Scientist: The target is a BON domain-containing protein from Dyella: MRLRMMAGLAIWVAGQALAFQAAPAPTHQAASQIHSSADAQLQASVRRAIANDASLSDAGHRVVVIVSDSAVVLRGRVQDDAEKSRIDMLVRSVSGVKEVTDELDVKQ

The starting nanobody is: EVQLVESGGGLVQPGRSLTLSCAASGFTVSSYAMGWYRQAPGKQRELVAAIVSKGPQYADSVKGRFTISRDNAKNSIYLQMNSLRPEDTALYYCAALDRVRNQLYWGQGTQVTVSS

Folding the sequences together gives this model.
Amino acid sequence: MRLRMMAGLAIWVAGQALAFQAAPAPTHQAASQIHSSADAQLQASVRRAIANDASLSDAGHRVVVIVSDSAVVLRGRVQDDAEKSRIDMLVRSVSGVKEVTDELDVKQ
Amino acid sequence: EVQLVESGGGLVQPGRSLTLSCAASGFTVSSYAMGWYRQAPGKQRELVAAIVSKGPQYADSVKGRFTISRDNAKNSIYLQMNSLRPEDTALYYCAALDRVRNQLYWGQGTQVTVSS
Repeated sequence: MRLRMMAGLAIWVAGQALAFQAAPAPTHQAASQIHSSADAQLQASVRRAIANDASLSDAGHRVVVIVSDSAVVLRGRVQDDAEKSRIDMLVRSVSGVKEVTDELDVKQ
Repeated sequence: EVQLVESGGGLVQPGRSLTLSCAASGFTVSSYAMGWYRQAPGKQRELVAAIVSKGPQYADSVKGRFTISRDNAKNSIYLQMNSLRPEDTALYYCAALDRVRNQLYWGQGTQVTVSS
């Protein structure tokens, strides 16, 4: 199974007794935790960079940040082209960001 | 004060190459995230290429054709544009991010027109 997020993998572990058995199942949960931890850490860093930029408008501070495997997707509406470009470059400058997909729209 | 001055734009035929230059003053290019953006008429300004701490990043539409580089001795960045296409026609801007002052600086832009 290559890269699919297994939505249904929300874990039939719950039906069993406590997980005190020494049966280390290399489940999608373990892989998901590794990805989620690294992605969560990167998302927090990106969110912090945006929050710390006092020059951004309220709209700029509310942009949506989606992280997967060191790639960041930016969504939302921003004030103008300058703000769009500012957020784009700011996010690319965050340590650990490998790619950015800028889906920000400028309010007209 | 910070200044960015682009040069090297012009009219070229499809399939040809151009090199854009951006000379920086008021800061050291090696210390800043820098890049090239472009804006075609009626479109939003978009990233073309950036040099950040982990190295260069490119828009998908230019990967394999364009190369961004930095020359610390000349305090400049460059964009080598190969295999130019009509859709590359745009005003190209140099940009530098000052993360201490939270300010993105822009040059005046240099026009690139790819046409028969």

Where do they meet?

Colleague: Mainly along the target's helical stretch from Asp81 to Ser93. Binder Tyr37, Leu97 and Leu104 gather around target Met89, while binder Leu47 and Gln57 meet target Arg92. Numbering is sequential along each chain, with no antibody scheme. All structures and outcomes here are computed, so experiments might show something different.

Scientist: Binder Asn102, in CDR3, rests against target Asp53, and its backbone hydrogen-bonds to target Arg86. What does Asn102Leu do?

Colleague: Predicted binding is reduced, so the starting design remains the template, our running best. The variant has no reliable pose to explain the loss.

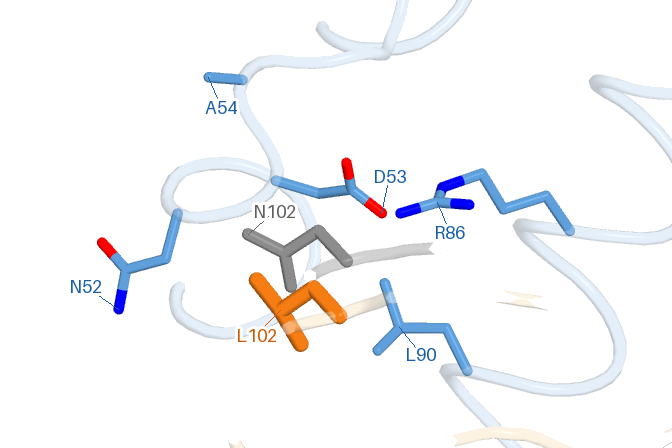
Asn102Leu is shown with the old side chain gray, the new one orange, and target residues including Asp53 and Arg86 blue. In every panel, a dashed line is a polar contact in that particular model; only those that persist from model to model count as bonds in the text.

Scientist: What about Pro56Thr/Asn102Leu, adding an edit at a CDR2 position with no stable target contact?

Colleague: This pair is favored by the calculation and becomes the template. Leu102 keeps both of asparagine's contacts. Binder Arg99 gains a hydrogen bond to target Ser93, while binder Val52 leaves target Arg92. Since Asn102Leu alone is disfavored, Pro56Thr makes the difference, perhaps by freeing the loop backbone, as threonine makes no lasting contact either.

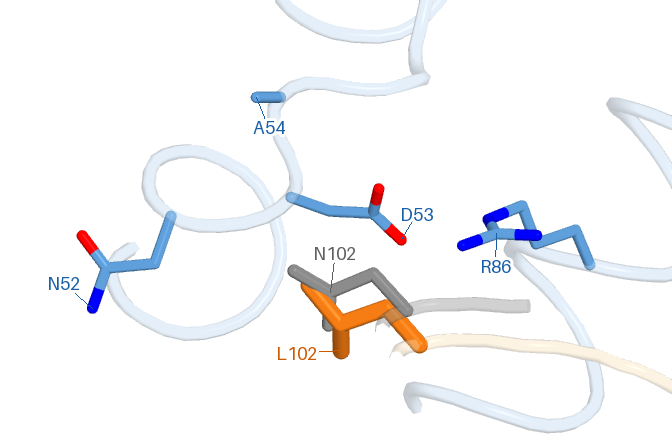
Asn102Leu appears beside target Asn52, Asp53, Ala54 and Arg86.

Scientist: Binder Lys54 grazes target Ser95, Gly55 has no regular partner, and Leu102 meets target Asp53 and Arg86. How does Lys54Arg/Gly55Ser/Leu102Pro fare?

Colleague: It brings a large predicted gain, and all three edits carry forward. Neither Arg54 nor Ser55 holds onto the target, and Pro102 keeps only the backbone bond to target Arg86. Binder Arg99 loses its hydrogen bond to target Ser93. These contacts don't explain the gain.

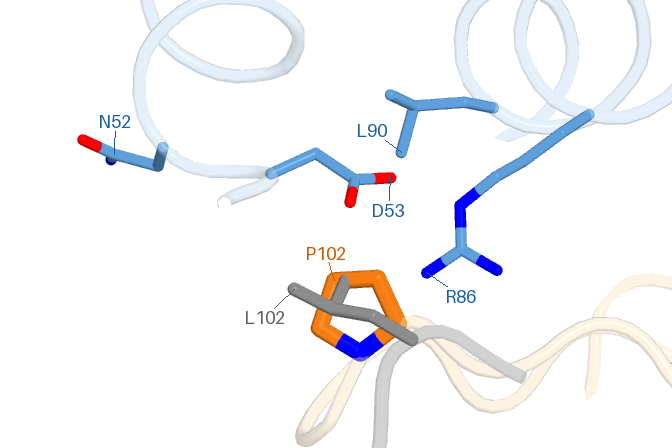
Leu102Pro is shown near target Asp53, Arg86 and Leu90.

Scientist: Binder Leu97 lies against target Met89 and Leu90, Arg99 against target Ser93, and Pro102 bonds to target Arg86. And Leu97Ile/Arg99Tyr/Pro102Met?

Colleague: Predicted binding is much weaker, with no dependable pose. Isoleucine branches nearer the backbone and may fit the hydrophobic patch poorly, but the edits can't be separated.

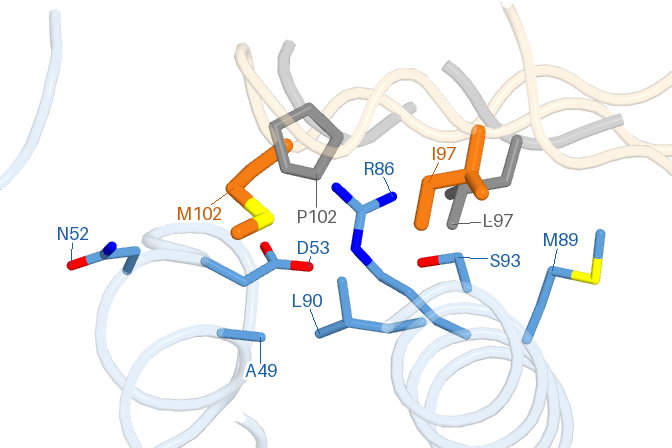
Pro102Met and Leu97Ile appear with target Asp53, Arg86, Met89 and Leu90.

Scientist: Pro102 has just that backbone bond. What happens with Pro102Leu alone?

Colleague: Predicted binding is improved, making this the template. Leucine keeps the bond and restores packing against target Asp53, plausibly the reason, although binder Leu104 loses touch with target Ser85. This suggests that the earlier large gain comes from Lys54Arg, Gly55Ser or both, rather than from proline.

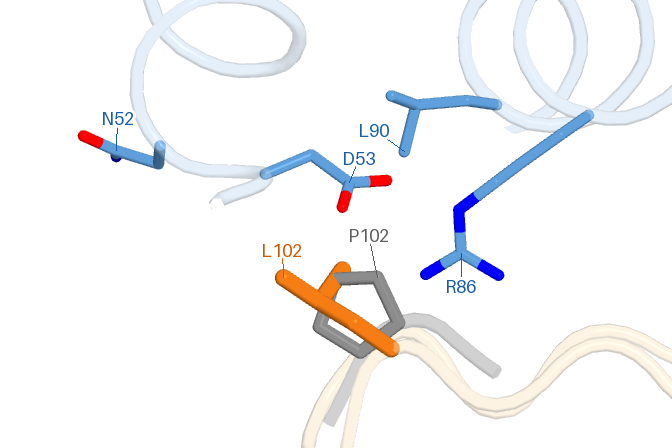
Pro102Leu is drawn beside target Asn52, Asp53, Arg86 and Leu90.

Scientist: In this template, binder Arg99 hydrogen-bonds to target Ser93's side chain and backbone, Leu102 meets target Asp53 and Arg86, and Leu104 covers target Arg86 and Met89. What about Arg99Gly/Leu102Asn/Leu104Met?

Colleague: A large predicted loss. Met104 keeps leucine's partners and adds target Ser85, but Gly99 lets go of target Ser93 and Asn102 retains only the backbone bond. Those losses may outweigh the added packing.

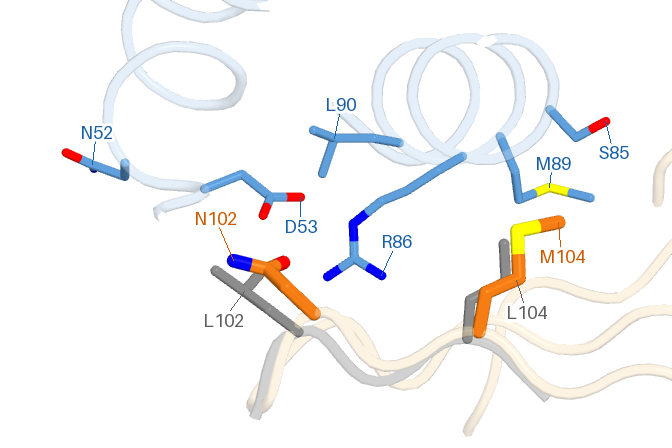
Leu102Asn and Leu104Met appear with target Asp53, Ser85, Arg86 and Met89.

Scientist: Binder Gln57, in CDR2, hydrogen-bonds to target Arg92 and the backbone of target Val97. Binder Gln103 has no steady partner. How does Gln57Glu/Leu102Lys/Gln103Glu do?

Colleague: It is strongly disfavored by the calculation, and its placement is uncertain. Glutamate cannot donate hydrogen bonds to backbone carbonyls as glutamine can, which may contribute, though three charges change together.

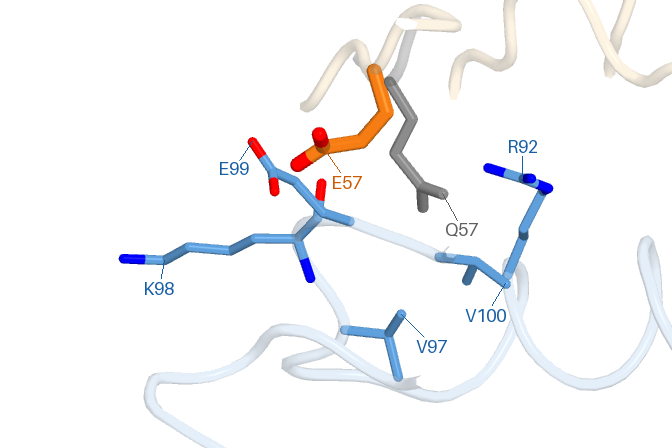
Gln57Glu is laid onto the template's pose near target Arg92, Val97 and Lys98.

Scientist: And Gln57Ser/Leu102Phe, replacing that same glutamine and the leucine beside target Asp53?

Colleague: Predicted binding is greatly reduced, and no clear pose emerges. Serine may be too short to reach the target backbone, or phenylalanine too bulky for its site.

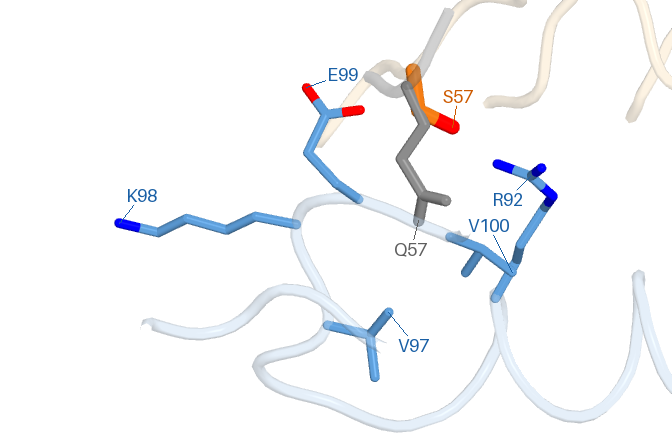
Gln57Ser is shown with target Arg92, Val97 and Lys98.

Scientist: Binder Val52, in CDR2, now sits against target Ser93. What does Val52Thr do?

Colleague: It causes a large predicted loss by itself. Threonine only brushes target Arg92 and Ser93, and binder Arg99 also loses its packing there. Valine and threonine are similar in shape, so the site probably prefers a methyl group to a hydroxyl, which is costly to remove from water.

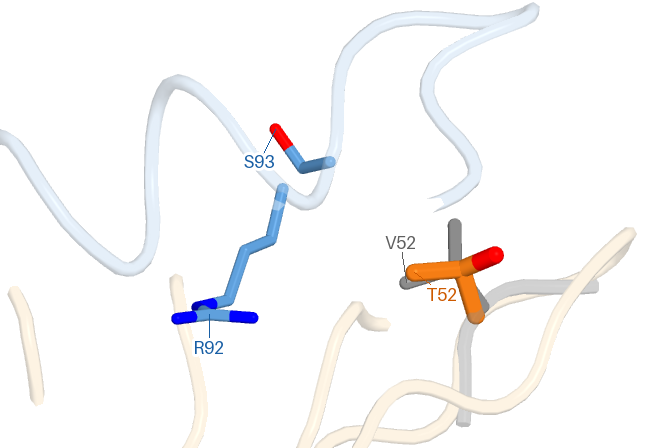
Val52Thr appears beside target Arg92 and Ser93.

Scientist: In CDR1, Ala33 touches target Ser93 and Gly35 just reaches target Met89. What about Ala33Gly/Gly35Lys/Leu102Gln, which also changes the neighbor of target Asp53?

Colleague: The calculation strongly disfavors it and gives no trustworthy pose. A long, charged lysine may crowd the area around target Met89, but that edit isn't isolated.

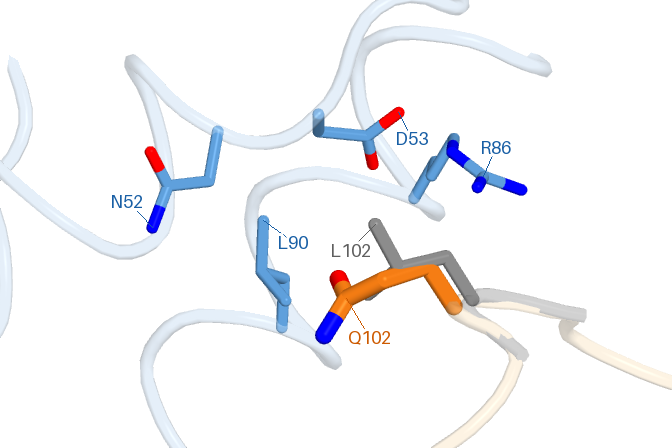
Leu102Gln is laid onto the template's pose near target Asp53, Arg86 and Leu90.

Scientist: Gly35Pro/Leu97Tyr/Leu102Asp changes residues facing target Met89, Leu90 and Asp53. What follows?

Colleague: Much weaker predicted binding, without a settled pose. Proline could distort the binder's backbone, tyrosine could overfill the patch, and aspartate could repel target Asp53.

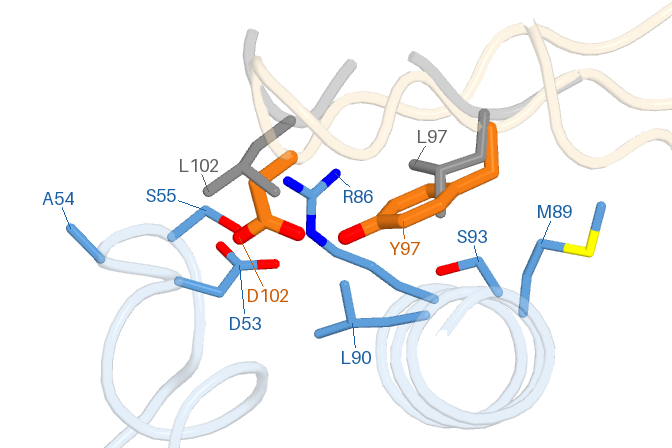
Leu97Tyr and Leu102Asp are laid onto the template's pose beside target Asp53, Arg86, Met89 and Leu90.

Scientist: Binder Ala33 and Arg99 share target Ser93, while Gln57 bonds to target Arg92 and Val97. How does Ala33Ser/Gln57Phe/Arg99His compare?

Colleague: Predicted binding is sharply reduced. Ser33 gains a hydrogen bond to target Ser93, but His99 merely leans on that residue. Phe57 lies against target Arg92, Lys98 and Glu99 without glutamine's hydrogen bonds. Packing seems a poor replacement for the polar links lost at these two positions.

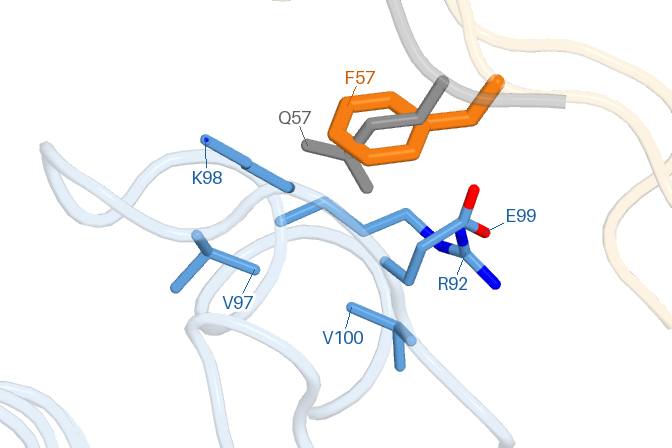
Gln57Phe is drawn with target Arg92, Val97, Lys98 and Glu99.

Scientist: Binder Val52 and Arg99 both contact target Ser93. What about Val52Tyr/Arg99Gly?

Colleague: The predicted loss is large, and the binder can't be placed reliably. Tyrosine may be too big for valine's space, while glycine removes arginine's hydrogen-bonding side chain.

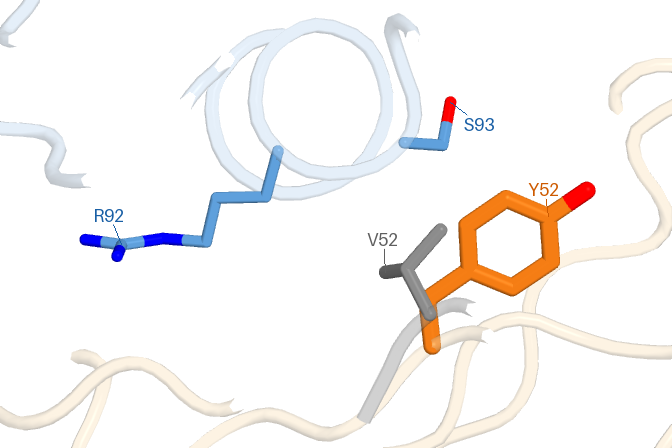
Val52Tyr is shown near target Arg92 and Ser93.

Scientist: Binder Ala50 lightly touches target Arg92. What if Ala50Pro/Val52Tyr changes it along with that valine?

Colleague: It is heavily disfavored by the calculation, with no convincing pose. Proline may disturb the start of CDR2, though tyrosine, shared with the previous variant, could be enough.

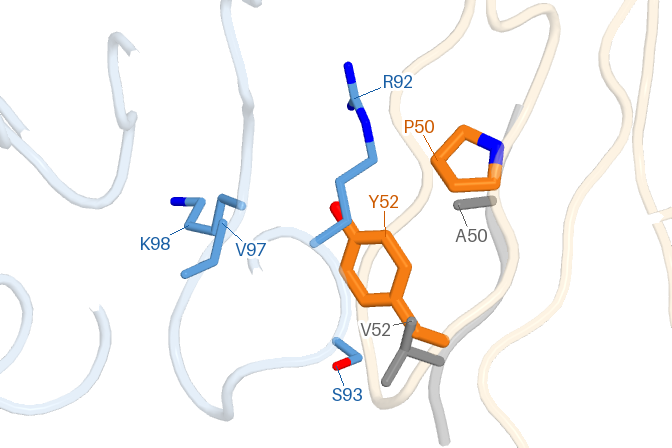
Val52Tyr and Ala50Pro appear with target Arg92, Ser93, Val97 and Lys98.

Scientist: Arg99Lys/Leu102Asn/Leu104Met alters the CDR3 contacts with target Ser93, Asp53, Arg86 and Met89. How does it fare?

Colleague: Predicted binding is far weaker, and the pose changes. Binder Asn102 and Met104 now meet target Arg92, while Lys99 only skims target Ser85, Asp88 and Asp102. Keeping a positive charge at binder position 99 apparently isn't enough to hold the arrangement in this combination.

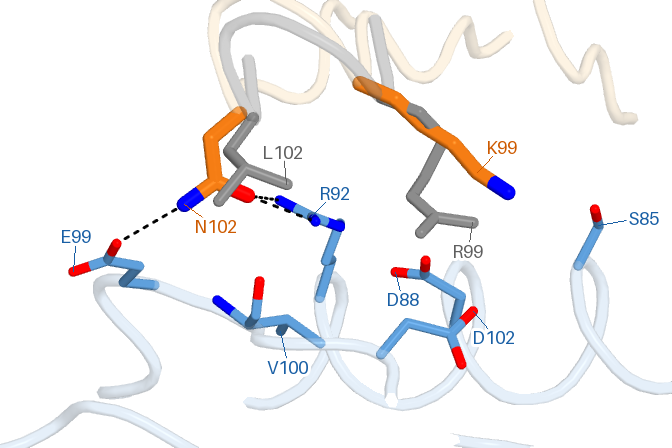
Leu102Asn and Arg99Lys appear near target Ser85, Asp88 and Arg92, with the old binder laid onto the new pose.

Scientist: And Ala50Asp/Gln103Tyr, where alanine grazes target Arg92 and glutamine has no lasting contact?

Colleague: Another large predicted loss, also in a different pose. Asp50 forms a salt bridge with target Arg86 and touches target Met89, while Tyr103 finds no steady partner. The new charge may be poorly accommodated in the original arrangement.

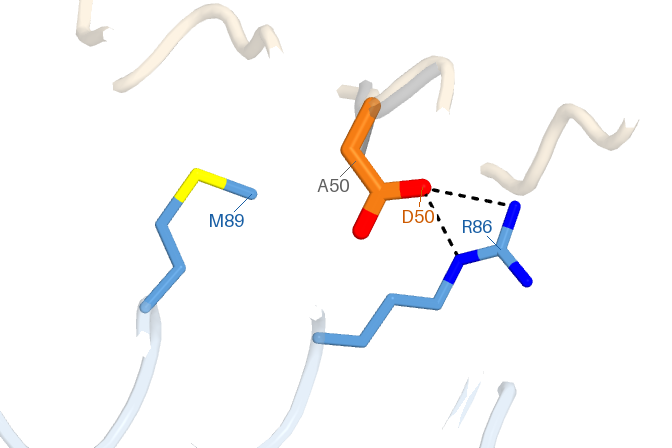
Ala50Asp appears beside target Arg86 and Met89, with the old binder laid onto the new pose.

Scientist: Val52Asn/Gln57Glu/Arg99Glu replaces residues that meet target Arg92, Ser93, Val97 and Lys98. What is the result?

Colleague: It is strongly disfavored by the calculation, leaving the pose unresolved. Despite the target's nearby positive charges, acidic side chains probably can't make up for lost hydrogen-bond donors and nonpolar packing.

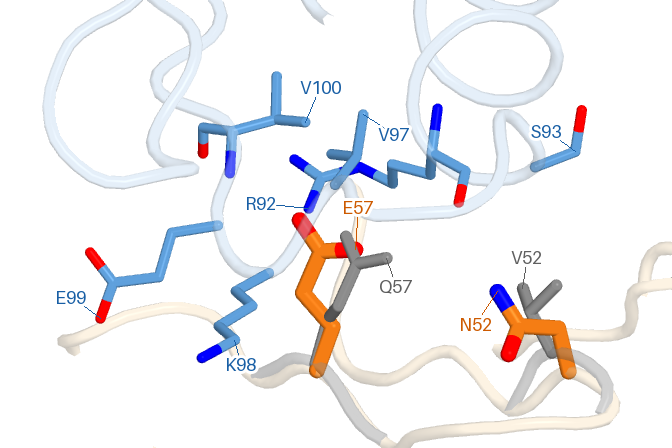
Gln57Glu and Val52Asn are laid onto the template's pose near target Arg92, Ser93, Val97 and Lys98.

Scientist: Binder Leu97 rests on target Met89 and Leu90. What does Leu97Trp do?

Colleague: Predicted binding is greatly reduced. Tryptophan keeps both partners and adds target Arg86, but binder Arg99 loses its packing against target Ser93. The larger ring may push CDR3 out of its fit.

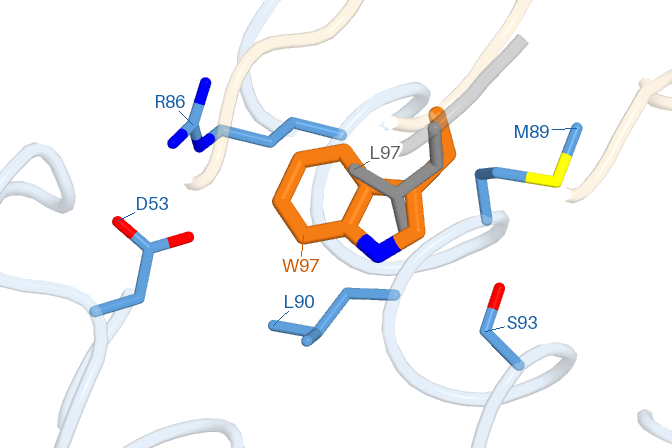
Leu97Trp is shown with target Arg86, Met89, Leu90 and Ser93.

Scientist: Which design ranks highest overall?

Colleague: The template carrying Lys54Arg/Gly55Ser/Pro56Thr/Asn102Leu, with much stronger predicted binding than the start and a confidently modelled interface: EVQLVESGGGLVQPGRSLTLSCAASGFTVSSYAMGWYRQAPGKQRELVAAIVSRSTQYADSVKGRFTISRDNAKNSIYLQMNSLRPEDTALYYCAALDRVRLQLYWGQGTQVTVSS

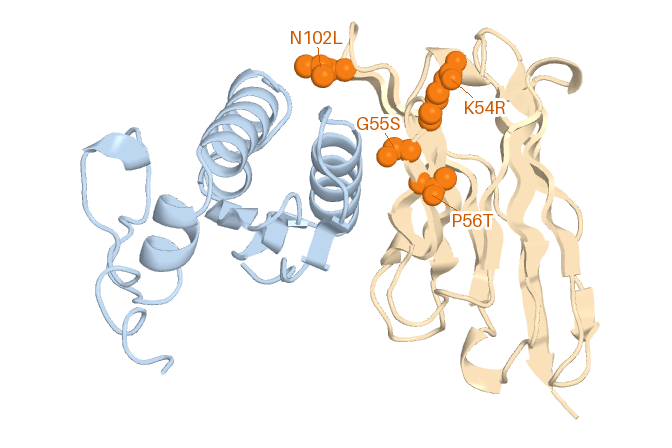
The final complex shows the target in pale blue, the binder in pale orange, and side chains differing from the start as orange spheres.

Scientist: So what does this target want from a binder?

Colleague: The predictions favor moderately sized nonpolar side chains along the helix: binder Leu97 and Leu104 around target Met89, and Val52 against target Ser93. They also favor hydrogen-bond donors, Gln57 for target Arg92 and Val97 and Arg99 for target Ser93, though neither is edited alone. In the unedited framework, Tyr37 bonds to target Asp88 and Lys63 pairs with target Glu99.

Binder Arg54, Ser55 and Thr56 are favored as a group, possibly for shaping CDR2. With that loop, leucine is preferred to proline at binder position 102, beside target Asp53, though leucine is disfavored in the starting design.

The clearest things to avoid are a polar threonine at binder position 52 and a bulky tryptophan at 97. Combined edits also caution against charge or proline at binder positions 35 and 50, and against giving up the hydrogen bonds at 57 and 99.